# An antibody Fv against a bacterial DUF2158 domain-containing protein

The target, a bacterial DUF2158 domain-containing protein: MAEIKVGDRVMLKSGGPVMTVNEINDNDVSCQWFEGSNIKGATFVKEVLKKYSSTVSGSGYSNFS

The starting Fv: VH: QVQLVQSGAEVKKPGSSVKVSCKASGGSLINYGASWVRQAPGQGLEWMGWIVKILGYENYAQKFQGRVIITADESSNTAYMELNSLKSEDTAVYYCAKPYIEYTSPTTFTITLVLAIWGQGTMVTVSS VL: DIVLTQTPLSLPVSLGDQASISCRSSQSLLDSDGDTLLHWYLQKPGQSPKLLIYKVSNRFSGVPDRFSGSGSGTDFTLKISRVEAEDLGVYFCSQSLSLDSLTFGAGTKLELK

Structure prediction before any mutation:
Amino acid sequence: MAEIKVGDRVMLKSGGPVMTVNEINDNDVSCQWFEGSNIKGATFVKEVLKKYSSTVSGSGYSNFS
Amino acid sequence: QVQLVQSGAEVKKPGSSVKVSCKASGGSLINYGASWVRQAPGQGLEWMGWIVKILGYENYAQKFQGRVIITADESSNTAYMELNSLKSEDTAVYYCAKPYIEYTSPTTFTITLVLAIWGQGTMVTVSS
Amino acid sequence: DIVLTQTPLSLPVSLGDQASISCRSSQSLLDSDGDTLLHWYLQKPGQSPKLLIYKVSNRFSGVPDRFSGSGSGTDFTLKISRVEAEDLGVYFCSQSLSLDSLTFGAGTKLELK
């Protein structure tokens, strides 16, 4: 898997929201995402994450704006 | 403890531009958002817009759309507000502010988009 | 835009009085997650605004328990059980439900009689 870096879009391998990586400390990856009128954040071990690739913009996300 | 330190007061002529800086210490401004609010002398608070750069989100109040540019620089942990085509009614104190971050565990947090930490304010005077 | 209407605009008090400030929203501030996004700020003379209460009733860190917030839907109240000198200043309500148009009430000046 390509290396996860700050600014990447990721999600849990088990499913869940698409998240943005805001900080990496060794194997700990801090992520954040919009949820309602708030921003949520959590830290995960790198191994439970996968990079997210959206389809072309015509079918992209509408749940964060 | 996080502090927001803004650039010094400015005196400007009508038609010019001003760029106010807001440097955060003790926390990331870029990843958690930065907002700009102004207050004309003796008046209330007027939200101008904000940026959450890591999420690719920025938004401006309609009154300032087209005149205000809010940016953030990750390497210096600094947000900027640039207001163009200044008029005398733009004379105000300009504040930067940072949202509230609530930790529910050492690794889990919620950011409520409410202005928890404010800079000291920057007086911008526009006069001919 | 969501309009917030504060009453009164000026509230003269004696130290030790109870004080009550109202904020009415032009629409519900309840979001899809069940949060009500109404907040209160205090601006003391010569200072930047400071957050007092977030999401209707939650006191921000360091805020004394004599401050309490309540309300739902469109009607909200900030109460001060016993006014102290450091409580004097202008109180603003604010909403963050509309992320593209954050708004403030006009303010309520709490001042000595």

The site consisted mostly of β-strands. In CDR-H3, heavy T107, F109 and I111 paired backbone to backbone with target T43, G41 and I39. CDR-H2 covered target Q32, F34 and I39, heavy N31 met target N22, and light L99 rested against target F34 and S37.

All structures and binding outcomes here were computed, not measured. Binder residues are labelled heavy or light, and numbering runs sequentially along each chain.

## Round 1

Heavy N31W/T110Y was predicted to weaken affinity greatly. Heavy W31 reached target E23 but gave up the asparagine's hydrogen bond to the N22 backbone. Heavy Y110 still lay against target K40, without the threonine's hydrogen bond to it or its packing on N38. Either exchange of a small polar group for a ring may have been costly.

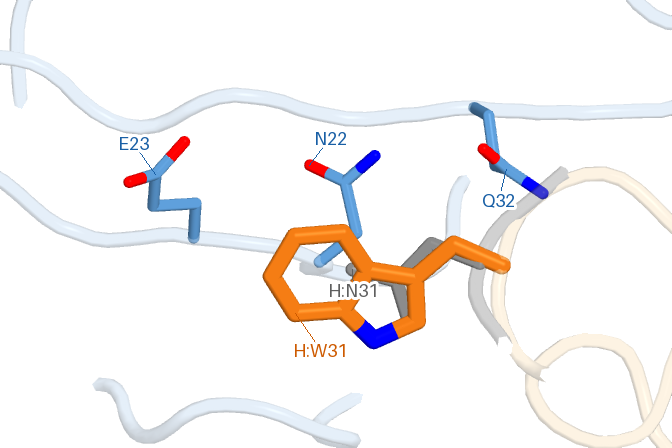
Heavy N31W beside target N22, E23 and Q32, with the old side chain gray, the new one orange and target residues blue. Throughout, dashed lines are the polar contacts of just the one model drawn; only those that persist from model to model count as bonds in the text.

## Round 2

Our model estimated that heavy Y32F/L55I/L113G diminished binding. Heavy I55 kept the leucine's partners and added target T20, but heavy V52 lost target I39, perhaps because the β-branched isoleucine altered the local fit. Heavy 32 remained peripheral, and heavy 113 had no lasting contact before or after.

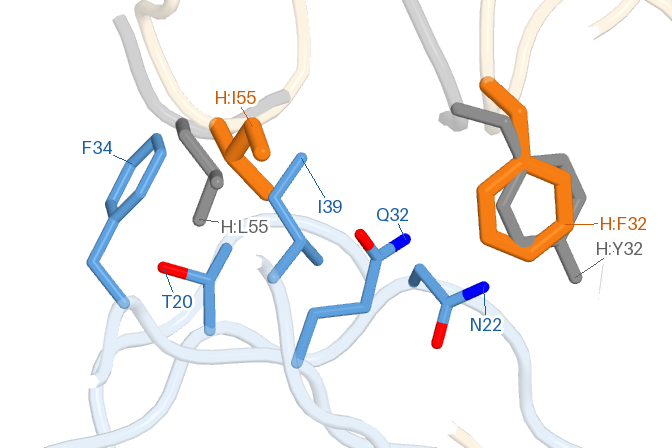
Heavy L55I/Y32F with target T20, N22, Q32, F34 and I39.

## Round 3

Heavy Y32R/L113M with light L37R was expected to lower affinity. Two previously unengaged positions found partners: heavy M113 met target I39, and light R37 touched target S37 and hydrogen-bonded to N38. Heavy R32 stayed marginal, while heavy N31 lost its backbone hydrogen bond to target Q32. These changes, mostly gains, did not clearly explain the decline.

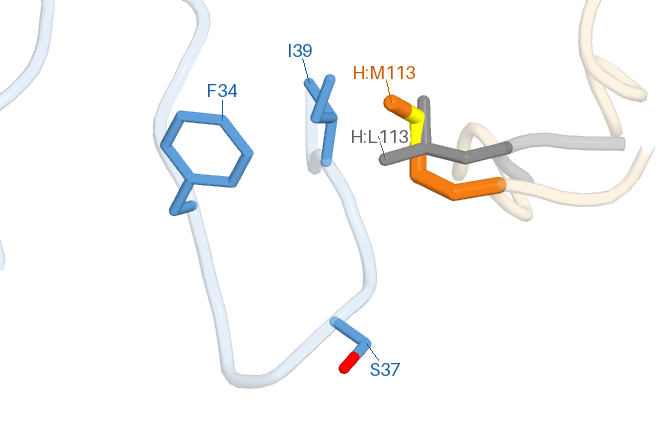
Heavy L113M with target F34, S37 and I39.

## Round 4

The heavy L55F/I111V mutant looked, in prediction, like a long step backward. Heavy F55 spread onto target T20 and W33, and heavy V111 retained both backbone pairing and packing with target I39. A crowded ring or thinner cover from the shorter valine was possible, but the contacts established neither.

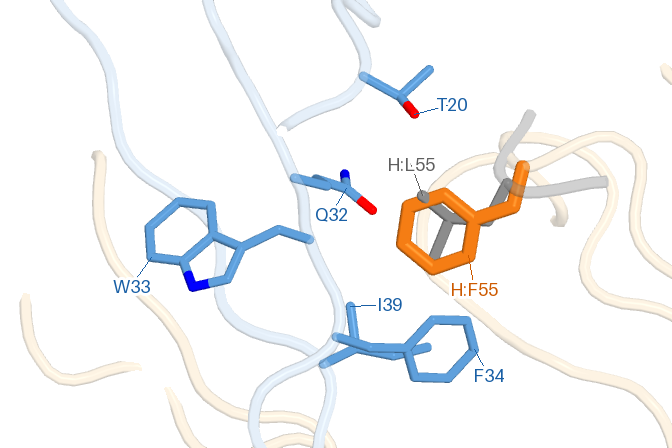
Heavy L55F with target T20, Q32, W33, F34 and I39.

## Round 5

Where heavy I54V/F109S and light D35Y were made, predicted affinity fell steeply. Previously, heavy F109 had lain on target G41, heavy I54 had grazed the site, and light D35 had made no lasting contact. The variant could not be placed reliably, so loss of the aromatic ring was only a plausible cause.

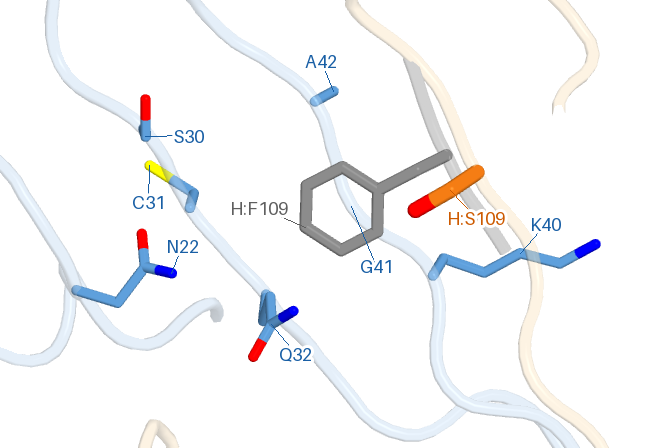
Heavy F109S with target residues including Q32, G41 and A42.

## Round 6

Heavy I54H/F109W/L113Q was predicted to improve affinity and displaced the starting design as the running best. Heavy W109 kept the phenylalanine's contacts with target G41, extended over S30, Q32 and A42, and hydrogen-bonded to Q32. An indole offers a broad face and an NH donor, which probably suited the open surface above a glycine with an amide nearby. Heavy H54 remained marginal and heavy Q113 unengaged, though their contributions could not be separated.

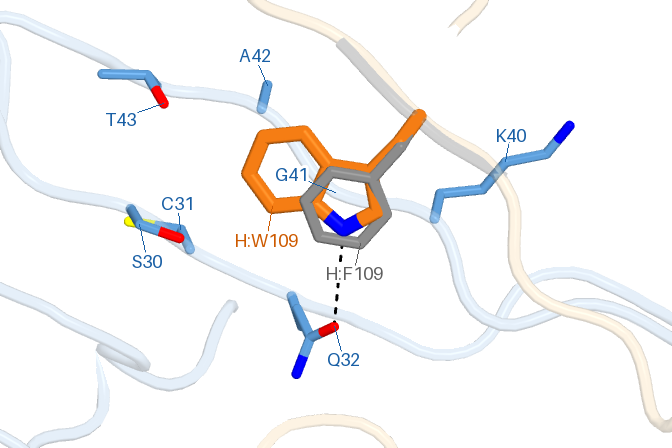
Heavy F109W with target residues including S30, Q32, G41 and A42.

## Round 7

Our model estimated that heavy T107S/I111G with light L97F sharply diminished binding. Each position kept its backbone hydrogen bonding, but heavy 107 ceased to pack against target T43, and heavy 111 against target I39. Heavy L55 also lost that isoleucine. Strand pairing apparently needed the support of side-chain packing.

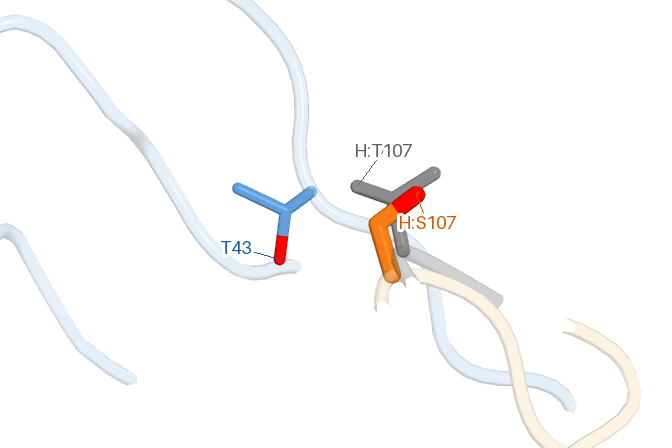
Heavy T107S with target T43.

## Round 8

Heavy Y32Q/T112Y with light L99T was expected to raise affinity, and became the running best. Heavy Y112 settled against target N38, which threonine had only brushed. Heavy Q32 relinquished the tyrosine's contacts with target N22 and Q32, while light T99 kept target S37 but left F34. A ring against the flat amide, or a polar residue beside the loop serine, may have outweighed those losses.

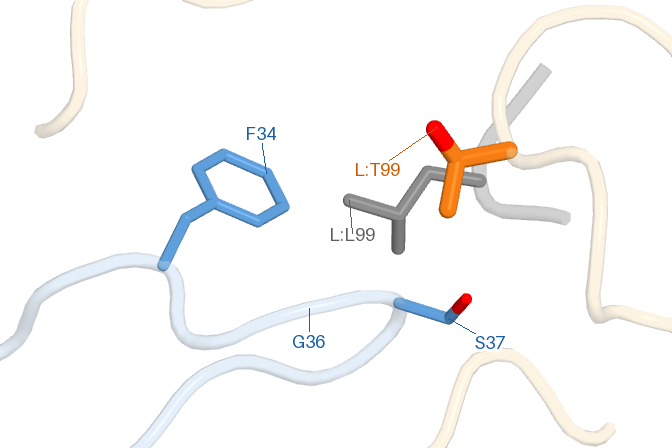
Light L99T with target F34, G36 and S37.

## Round 9

Heavy T107Q/Y112H with light T99V looked like a step backward in the model. Heavy Q107 and light V99 kept their predecessors' partners, but the smaller heavy H112 scarcely reached target N38. Light D31 also lost its hydrogen bond to target N38, and light D33 its salt bridge with target K40, suggesting a loosening of this polar region.

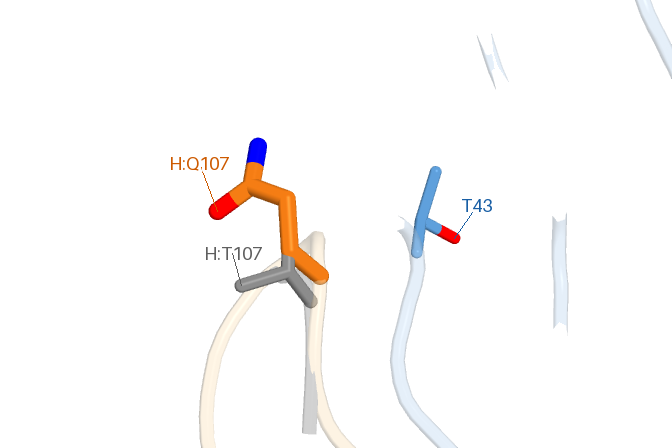
Heavy T107Q with target T43, the old binder superimposed on the new pose.

## Round 10

With heavy I111S/Y112T and light S96G, computed affinity dropped steeply. Heavy S111 preserved backbone pairing with target I39 but lost the packing, as glycine had, and heavy T112 largely withdrew from target N38. Light 96 stayed peripheral. A small hydroxyl side chain was probably a poor partner for the target's isoleucine.

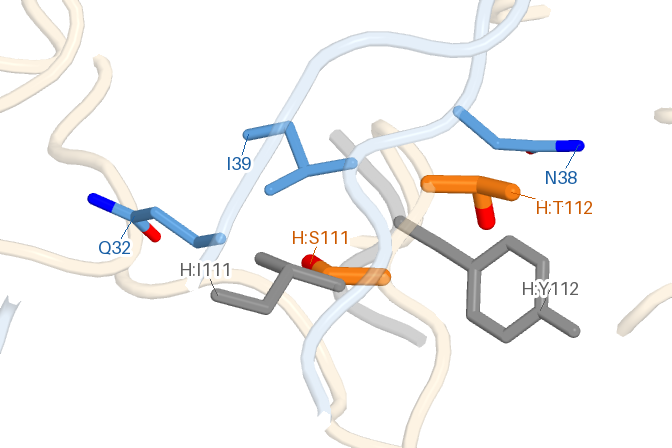
Heavy I111S/Y112T with target Q32, N38 and I39.

## Round 11

Heavy W109F/Y112T with light T99L was predicted to weaken affinity greatly. All three restored starting residues. Heavy F109 lost target Q32 and A42, and heavy T112 only skimmed target N38. Light L99 regained target F34, evidently without compensating.

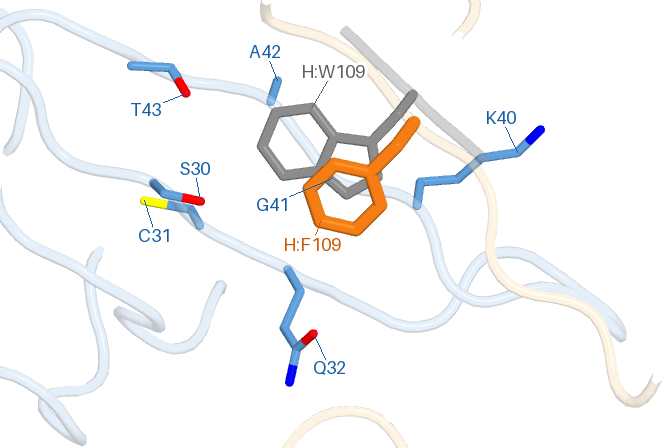
Heavy W109F with target residues including Q32, G41 and A42.

## Round 12

Our model estimated that heavy T110L with light D33S diminished binding. Heavy L110 kept target K40 but lost N38, as tyrosine had. Light S33 removed a like-charge approach to target E35, but also the salt bridge with K40. That attraction may have been worth more than the repulsion cost.

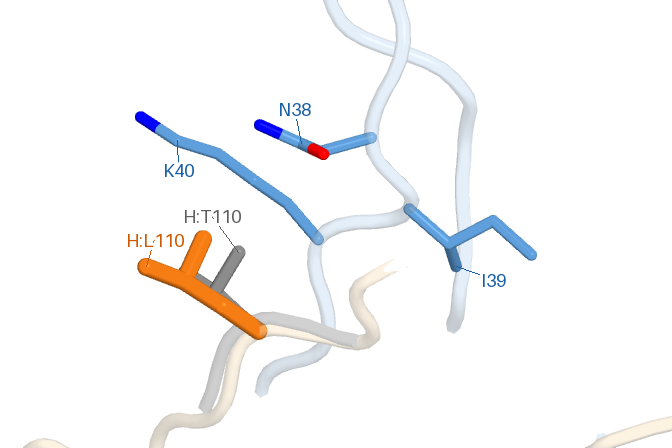
Heavy T110L with target N38, I39 and K40.

## Round 13

Heavy Y57R/W109F with light S32R was expected to lower affinity substantially. Heavy F109 touched target Q32 but could not hydrogen-bond to it, and lost A42. Heavy R57 still met target F34, placing a charge by a hydrophobic patch, while light R32 closed onto target G36. Either heavy-chain replacement could reasonably have hurt.

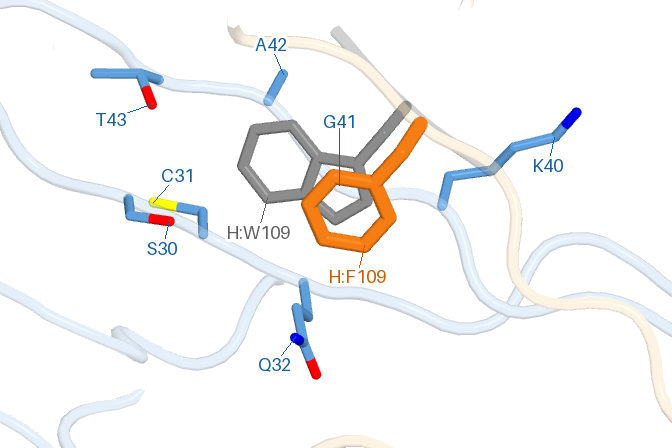
Heavy W109F with target residues including S30, Q32, G41 and A42.

## Round 14

Heavy Q113V with light D31W/D33S looked like a large setback in prediction. Light W31 exchanged a hydrogen bond to target N38 for contact with G36, and light S33 again forfeited the salt bridge to target K40. Heavy 113 remained marginal. The carboxylates seemed better matched to this amide and lysine.

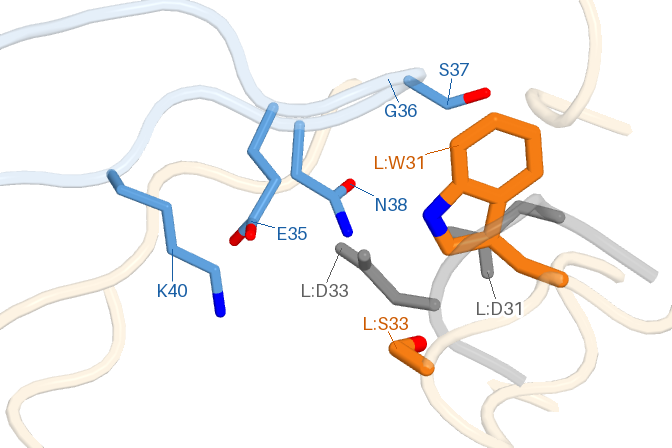
Light D31W/D33S with target E35, G36, S37, N38 and K40.

## Round 15

Where heavy W109Y and light T99L were made, modelled affinity fell sharply. Heavy Y109 kept a hydrogen bond to target Q32 but no longer packed against Q32 or A42, suggesting that a donor alone was insufficient. Light L99 still touched target S37, although it may have shared responsibility.

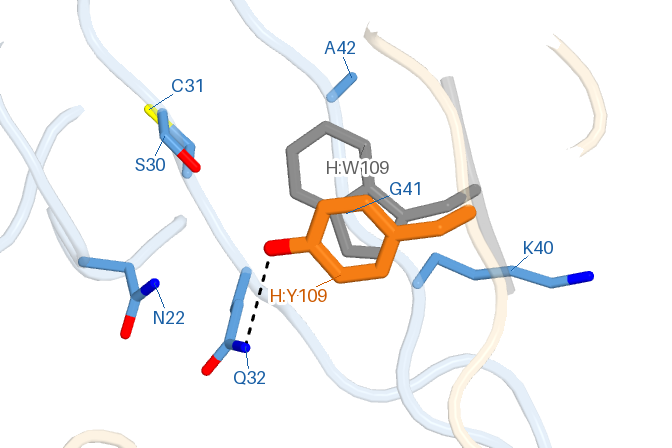
Heavy W109Y with target residues including Q32, G41 and A42.

## Round 16

Heavy T107S/Y112R with light L97D was predicted to weaken affinity. Lacking threonine's methyl group, heavy S107 again lost packing on target T43. Heavy R112 only grazed target N38, and light D97 lost the backbone hydrogen bond to target S37. The cost may have been spread among them.

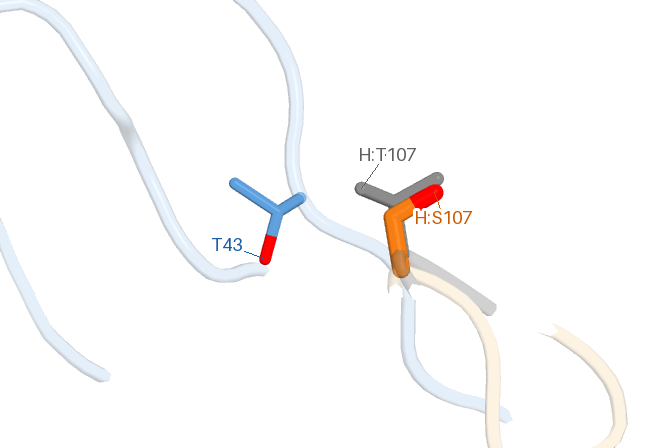
Heavy T107S with target T43.

## Round 17

Our model estimated that heavy L55M/W109L/Y112F greatly diminished binding. Heavy M55 added target W33, and heavy F112 retained target N38. Heavy L109 held only target G41, losing Q32 and A42, which made removal of the indole the likeliest cause.

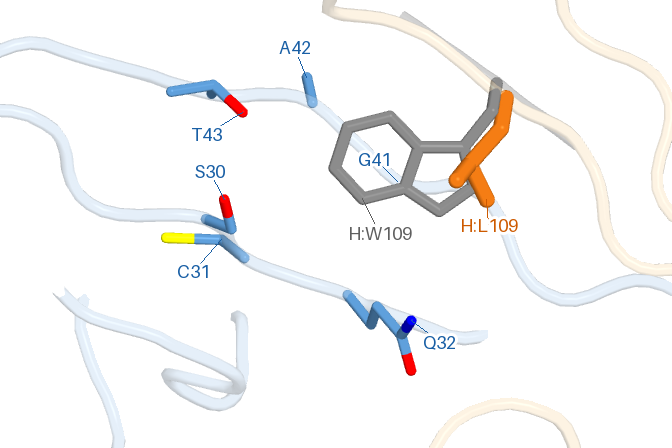
Heavy W109L with target residues including Q32, G41 and A42.

## Round 18

Heavy N31L/I101P was expected to raise affinity, and became the running best. Heavy L31 kept the asparagine's contacts with target N22 and Q32, and heavy 101 remained unengaged. The gains appeared at heavy H54, which packed against target T20 and hydrogen-bonded to N22 and the V21 backbone. Leucine may have helped seat the histidine, or proline may have stiffened CDR-H3; neither was tested alone.

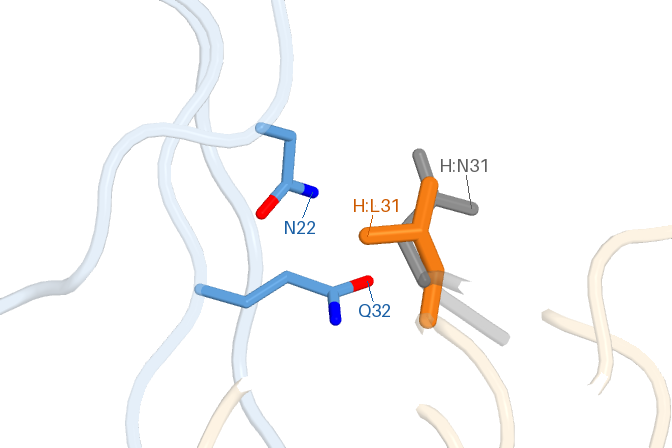
Heavy N31L with target N22 and Q32.

## The final design and the target's preferences

The best design came from round 18 and was predicted to bind far better than the start. It carried heavy N31L/Y32Q/I54H/I101P/F109W/T112Y/L113Q and light L99T.

Its sequence: VH: QVQLVQSGAEVKKPGSSVKVSCKASGGSLILQGASWVRQAPGQGLEWMGWIVKHLGYENYAQKFQGRVIITADESSNTAYMELNSLKSEDTAVYYCAKPYPEYTSPTTWTIYQVLAIWGQGTMVTVSS VL: DIVLTQTPLSLPVSLGDQASISCRSSQSLLDSDGDTLLHWYLQKPGQSPKLLIYKVSNRFSGVPDRFSGSGSGTDFTLKISRVEAEDLGVYFCSQSLSTDSLTFGAGTKLELK

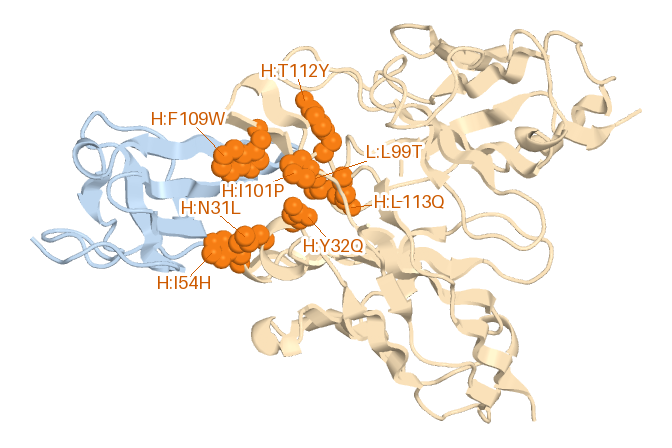
The final complex, with the target pale blue, the binder pale orange and side chains differing from the start as orange spheres.

Because replacements always came in groups, the preferences at single positions were inferences. The predictions favored a CDR-H3 paired with the target strand and supported by its side chains: threonine at heavy 107 and 110, isoleucine at heavy 111 against target I39, and tyrosine at heavy 112 against target N38. Most consistently, they favored tryptophan at heavy 109, covering target G41 and A42 while hydrogen-bonding to Q32.

Around this core, they favored leucine at heavy 55 and tyrosine at heavy 57 on the hydrophobic patch around target F34, with heavy H54 and L31 beside target N22. Aspartates at light 31 and 33 served target N38 and K40, and threonine at light 99 met target S37. They disfavored shrinking heavy 109 or 111, enlarging heavy 110, reshaping heavy 55 and removing those aspartates, even when new contacts appeared in exchange.